Editing a nanobody against a peptidoglycan recognition family protein

The nanobody covered a largely nonpolar surface, formed by helices and an adjoining loop, on a peptidoglycan recognition family protein from Bacilli. All structures and binding outcomes described here were computed, not measured. Residues are numbered sequentially along each chain, not by an antibody scheme.

Target: MFEQRGYSTSSGNPRGVVIHDTGNENSTISSEVSYMKQNYSSTRVFVHTFIDNQQIINIADTKYMAEGAGPYANPYFVQFEMPHEYTAASFANQLGNAAYYTAYILKQNNLPVTKGTKDGGGTVWTHAMISNYLGGTDHEDPISYWSTAARKLFGTTYNINNFVELVQAYYNQM

Starting nanobody: QVQLVESGGGLVQAGGSLRLSCAASGSISSFLVSGWYRQAPGKQRELVAAIFRFGGPSYADSVKGRFTLSRDNAKNTVYLQMNSLKPEDTAVYYCNVILGNEYWGQGTQVTVSS

Here is the predicted structure of the unmutated complex.
Amino acid sequence: MFEQRGYSTSSGNPRGVVIHDTGNENSTISSEVSYMKQNYSSTRVFVHTFIDNQQIINIADTKYMAEGAGPYANPYFVQFEMPHEYTAASFANQLGNAAYYTAYILKQNNLPVTKGTKDGGGTVWTHAMISNYLGGTDHEDPISYWSTAARKLFGTTYNINNFVELVQAYYNQM
Amino acid sequence: QVQLVESGGGLVQAGGSLRLSCAASGSISSFLVSGWYRQAPGKQRELVAAIFRFGGPSYADSVKGRFTLSRDNAKNTVYLQMNSLKPEDTAVYYCNVILGNEYWGQGTQVTVSS
């Protein structure tokens, strides 16, 4: 289904994780998975995994690179998509599932939990951080999704700093 | 299965203070969200305060500067410190947490007299 190419790291393993949101209103995780599979032949775009409030659906082997965040990220990172959630519980649980998955991937690859940095270091990245720090892509996800959902559902903010701490908490328990 | 038990409600004069406690049967350090809602007679339940695990607290506009949400992990208890109470704060206050499921306490009555 998806083309299998190795990572460009010296170990041959991913060096971190990139977080996306799907950007579509009112779509389901199953419809998003189907769209990516159906459109791969023309777009050549895919991620490894989709995560909602109930499921973590892996669609491509994380031994091989994905094609979701441009040439300066694709050869180095496991990538996943977050379809949008609309209730307090579903959004909170999706963040929990996403953080747990991120911790799992990092632990399996003997990587620490660190926020991505402007110099290119770090293991936990949003697509927006790839765009702004590494280039080769121009997407800003999941900034507006996280901020809109956190504001509407809880009256607060949510960003990568909050997420990295949640990842670290799960990581420490593994 | 998380059980939540609120306490600390009661009758207080306007300008007074109360501290609500929400004792949890599980480890509160693992909750993804902890918070307080309230419901006055004839009104919809409204969010009073909430906090994401590893986030900062948020407050309804009507209580900002007067109420403080806090947690004591060692006691598995979530608190709502309510200062400068007004008659319009009169309501049943409910503890709410999210960890896989959404859990609610039974509620505790707060009555603020003029």

At the start, the binder's CDR1 placed Leu32 against target Ala92, Gly96 and Leu166. Binder Val33, Leu47 and Phe52 gathered around target Phe154, while CDR3 lay along the target helix bearing Ala88, Ala89, Ala92 and Asn93. Each variant was built from, and compared with, the best design so far, called the parent sequence.

S30R+F52L was expected to strengthen the complex. In CDR1, neither Ser30 nor Arg30 held a steady target contact. In CDR2, Phe52 had rested against target Phe91, Phe154, Thr156 and Tyr158; leucine kept only Phe154 and Tyr158, and binder Ile98 lost touch with Phe154. Leucine may fit this aromatic patch more comfortably, but the thinner contacts did not explain the gain, and neither edit could be credited alone. Both entered the parent sequence.

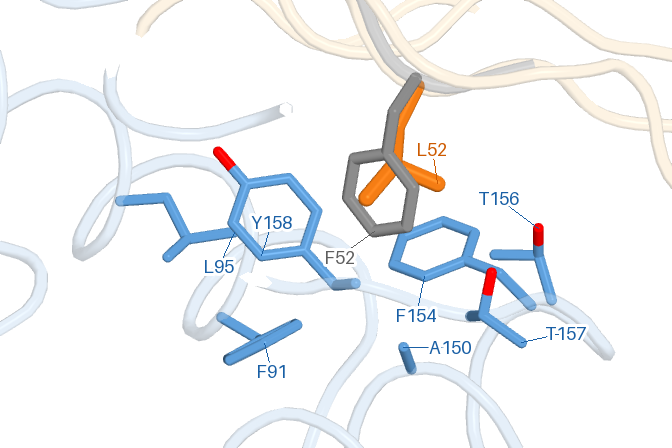
F52L near target Phe91, Phe154, Thr156 and Tyr158, with the old side chain gray, the new one orange and target residues blue. Each close-up shows one of several predicted models, with close polar atoms joined by dashes; the text counts only contacts that most of the models share.

Taken on its own, I98Y appeared in the predictions to disfavor binding strongly. Ile98 in CDR3 had lain against target Ala88, Ala89 and Ala92, whereas the tyrosine variant could not be placed reliably. Alanines let a partner come close to a helix, probably too close for a long aromatic side chain. Ile98 stayed.

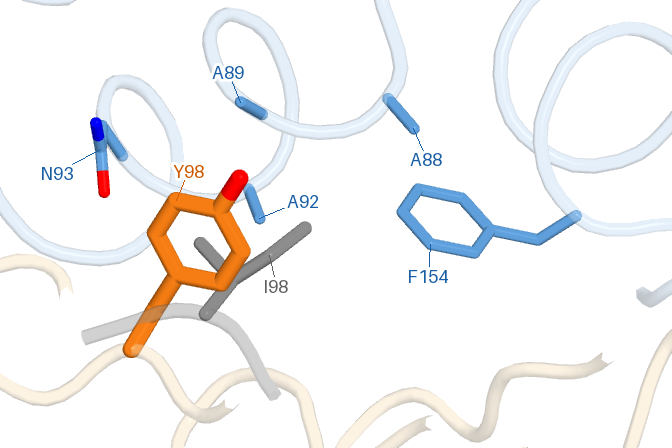
I98Y beside target Ala88, Ala89, Ala92 and Asn93.

For the R53D variant, predicted affinity fell far below that of the parent sequence. Arg53 in CDR2 had leaned on target Leu166, and with aspartate no dependable binding arrangement emerged. Arginine's long carbon stem can cover a nonpolar neighbor while holding its charge away, which a short, acidic side chain presumably could not do. Arg53 was retained.

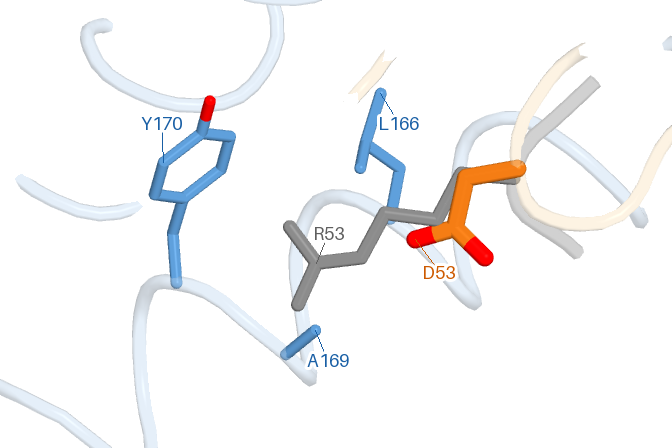
R53D near target Leu166, Ala169 and Tyr170.

L32Y+G100V was expected to weaken the complex greatly. Leu32 had sat against target Ala92, Gly96 and Leu166, and Gly100 in CDR3 had hydrogen-bonded through its backbone to target Asn93. The variant's position on the target was uncertain. Tyrosine may have crowded the helix, or valine may have strained a backbone shape easy for glycine. Neither edit was kept.

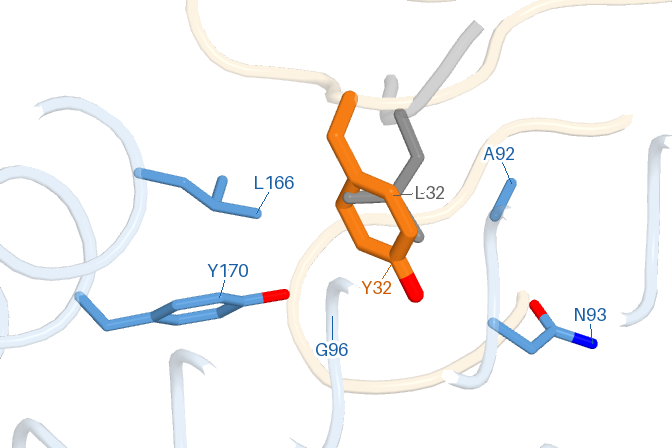
L32Y near target Ala92, Gly96 and Leu166.

By itself, G56T appeared to favor binding in the model. Gly56 in CDR2 had only grazed target Thr156, while Thr56 formed a backbone hydrogen bond to it. Threonine is less flexible than glycine and may have steadied the loop in a shape suited to that bond. The edit joined the parent sequence.

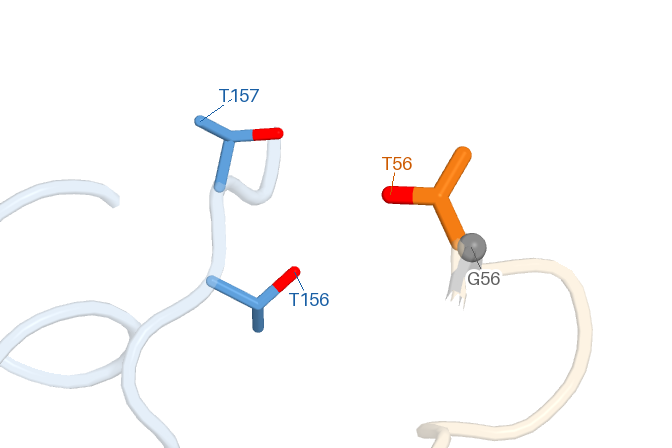
G56T beside target Thr156 and Thr157.

For L32Y+F54R, computed affinity dropped steeply. Besides replacing Leu32, this removed the CDR2 ring of Phe54, which had covered target Glu165, Leu166 and Ala169 while its backbone bonded to Asn162. No trustworthy complex was obtained. Arginine might in principle pair with Glu165, but it is a poor substitute for a ring on nonpolar surface. The blame could not be divided, and both edits were dropped.

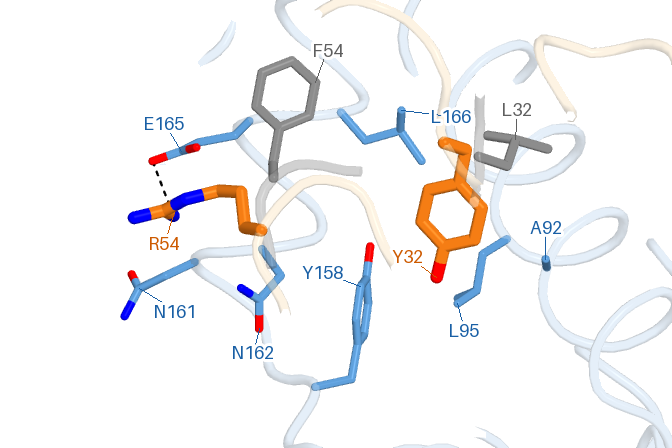
L32Y+F54R with target Ala92, Asn162, Glu165 and Leu166.

S58D was expected to leave the complex much weaker. Ser58 in CDR2 had hydrogen-bonded to the backbone of target Phe154 and rested on Thr156; the aspartate variant found no convincing placement. A charged, larger group pressed against the target's backbone was a plausible cause. The parent sequence was unchanged.

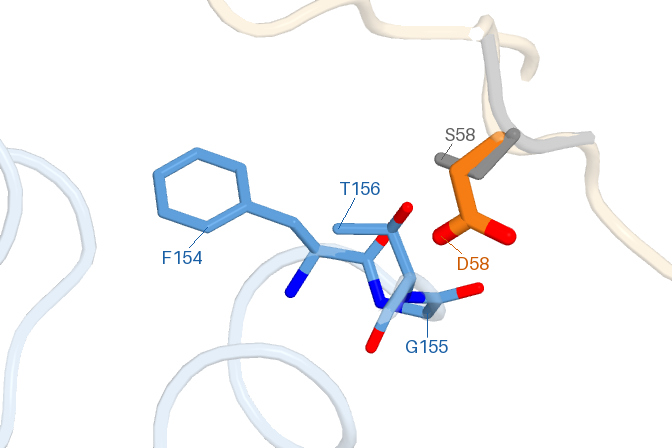
S58D laid onto the earlier design's pose, beside target Phe154, Gly155 and Thr156.

Taken alone, L32F appeared to disfavor predicted binding heavily. Leucine's contacts with target Ala92, Gly96 and Leu166 gave way to an unresolved binding mode. Phenylalanine lacks tyrosine's hydroxyl, so ring bulk itself seemed the problem, and it could also have accounted for both earlier L32Y results. Leu32 remained.

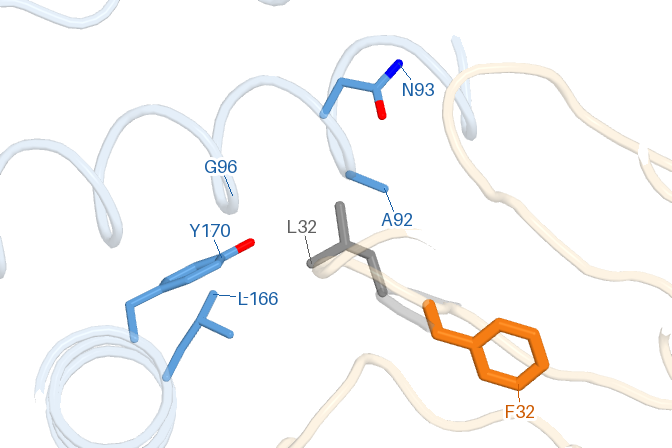
L32F near target Ala92, Gly96 and Leu166.

For the F54V variant, modelled affinity fell sharply. Valine still touched target Glu165 and Leu166, but lost Ala169 and the backbone bond to Asn162. Binder Leu32 also let go of Leu166, and binder Thr56 lost its bond to target Thr156, although Ile98 regained Phe154. Being nonpolar was apparently not enough here: the ring's reach seemed to help seat the surrounding loops. Phe54 was kept.

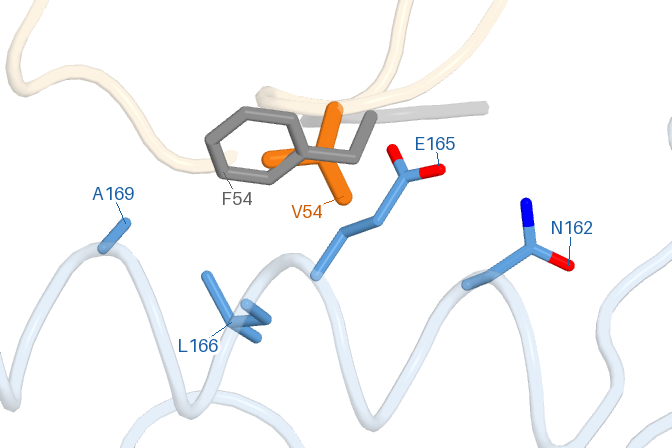
F54V facing target Asn162, Glu165, Leu166 and Ala169.

L52Y+S58Y was expected to weaken the complex severely. Leu52 had touched target Phe154 and Tyr158, and Ser58 had met Phe154 and Thr156. With both tyrosines, the prediction settled on no reliable arrangement. Position 52 had housed a ring in the starting design, so crowding at 58 was the likelier cause, though burying a hydroxyl at 52 could also have mattered. Neither was carried forward.

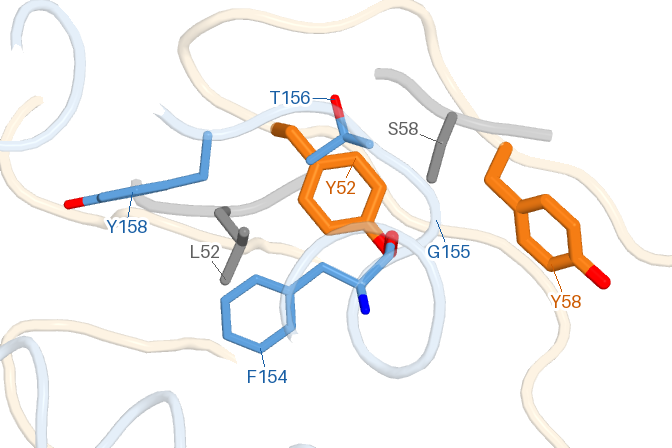
L52Y+S58Y around target Phe154, Gly155, Thr156 and Tyr158.

Taken together, F54D+S58L appeared to disfavor computed binding strongly. The earlier contacts of Phe54 with the target helix and Ser58 with the target loop had no dependable counterpart in this variant. Aspartate would remove nonpolar cover and bring negative charge near target Glu165, while leucine would add bulk beside Phe154. Either could have sufficed, and both were discarded.

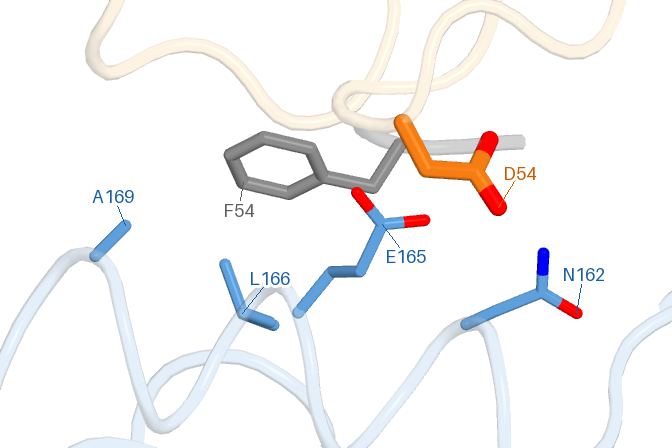
F54D laid onto the earlier design's pose, near target Asn162, Glu165, Leu166 and Ala169.

For the L52M variant, predicted affinity stayed about level. Methionine kept leucine's contacts with target Phe154 and Tyr158 and added Phe91 and Thr156. Binder Ile98 reached Phe154 again, but the bond from binder Thr56 to target Thr156 disappeared. These changes may have cancelled, a reminder that wider contact need not mean a better design. The parent sequence kept Leu52.

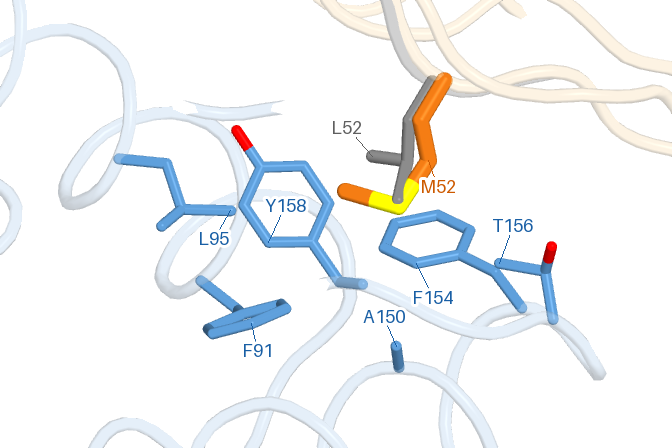
L52M among target Phe91, Phe154, Thr156 and Tyr158.

S58G was expected to strengthen the complex. Serine's hydrogen bond to target Phe154 was lost, and glycine merely brushed Phe154, Gly155 and Thr156. Binder Leu52 gained target Ala92, while binder Leu32 lost Leu166 and binder Glu102 lost Ala89. Removing the side chain may have let CDR2 settle closer, which would fit the poor showing of every variant with a larger residue here. Gly58 entered the parent sequence.

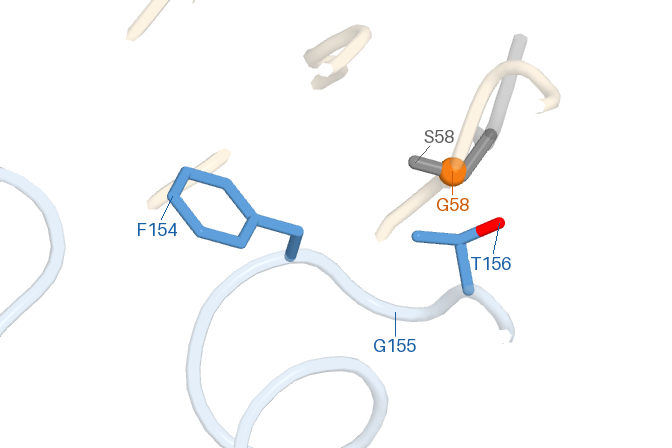
S58G beside target Phe154, Gly155 and Thr156.

As a pair, F54N+G58H appeared to disfavor modelled binding greatly. Phe54 had spanned target Glu165, Leu166 and Ala169, and Gly58 had skimmed the target loop; afterwards the nanobody could not be positioned with confidence. Asparagine offered little nonpolar surface, and histidine put a ring where space seemed scarce. Their effects were inseparable, and neither was kept.

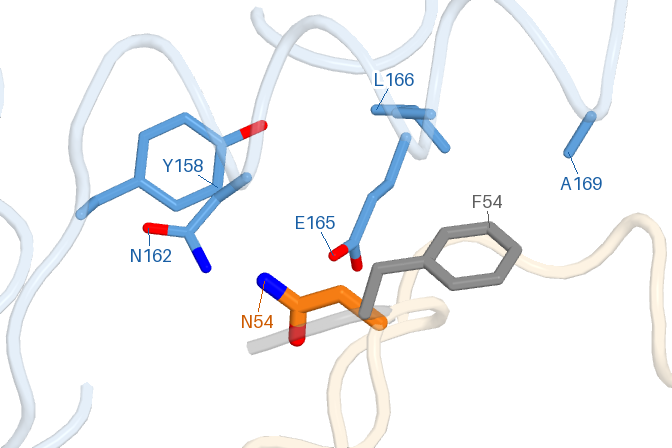
F54N near target Asn162, Glu165, Leu166 and Ala169.

For R30S+G55F, predicted affinity fell a long way. Arg30 had by then been lightly touching target Gln173, whereas serine made no steady contact. In CDR2, Gly55 had just reached target Asn162; phenylalanine lay against both Tyr158 and Asn162, but binder Leu52 lost target Ala92. The ring may have displaced the loop, although the loss of arginine could also have contributed. Both edits were left out.

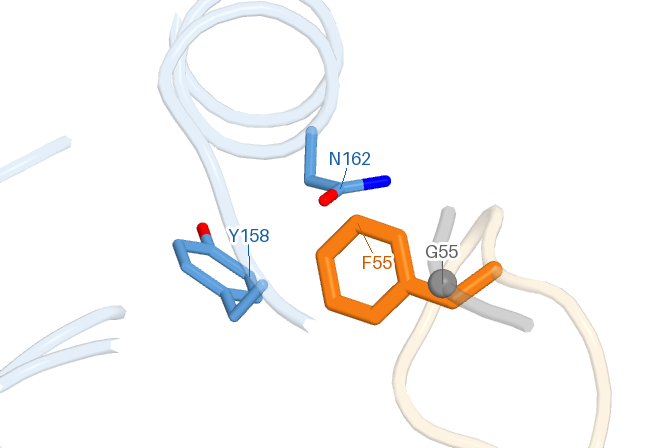
G55F beside target Tyr158 and Asn162.

The best design overall carried S30R+F52L+G56T+S58G. It was predicted to bind far better than the starting nanobody, with a confidently modelled interface.

Final nanobody: QVQLVESGGGLVQAGGSLRLSCAASGSISRFLVSGWYRQAPGKQRELVAAILRFGTPGYADSVKGRFTLSRDNAKNTVYLQMNSLKPEDTAVYYCNVILGNEYWGQGTQVTVSS

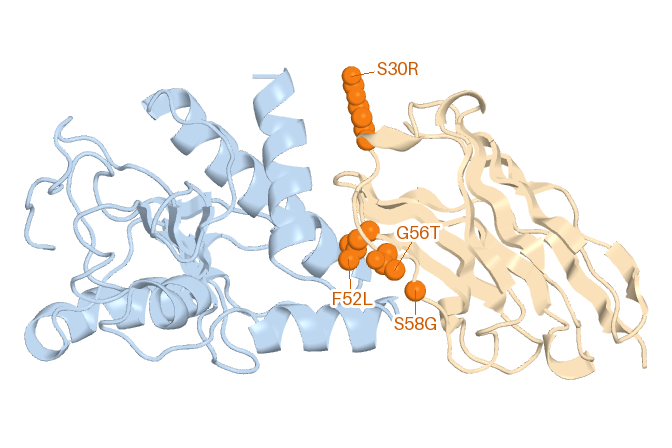
The whole final complex, with the target pale blue, the binder pale orange and side chains that differ from the start as orange spheres.

For this target, the predictions favored a close, mostly nonpolar fit. Binder Val33, Leu47, Ala50 and Leu52 surrounded target Phe154, with methionine about as good as leucine at 52. The target helix bearing Ala92 suited aliphatic Leu32 and Ile98, while the helix bearing Leu166 suited the long Arg53 and the aromatic Phe54. Backbone hydrogen bonds linked binder Phe54, Thr56 and Gly100 to target Asn162, Thr156 and Asn93, respectively, and glycine was preferred at 58. Arg30 was carried along without its contribution being isolated.

The predictions argued against rings at binder positions 32 and 98, aspartate at 53, giving up the ring at 54, and anything larger than serine at 58. Replacing Gly55 or Gly100 also looked risky, though each was tested only alongside another edit.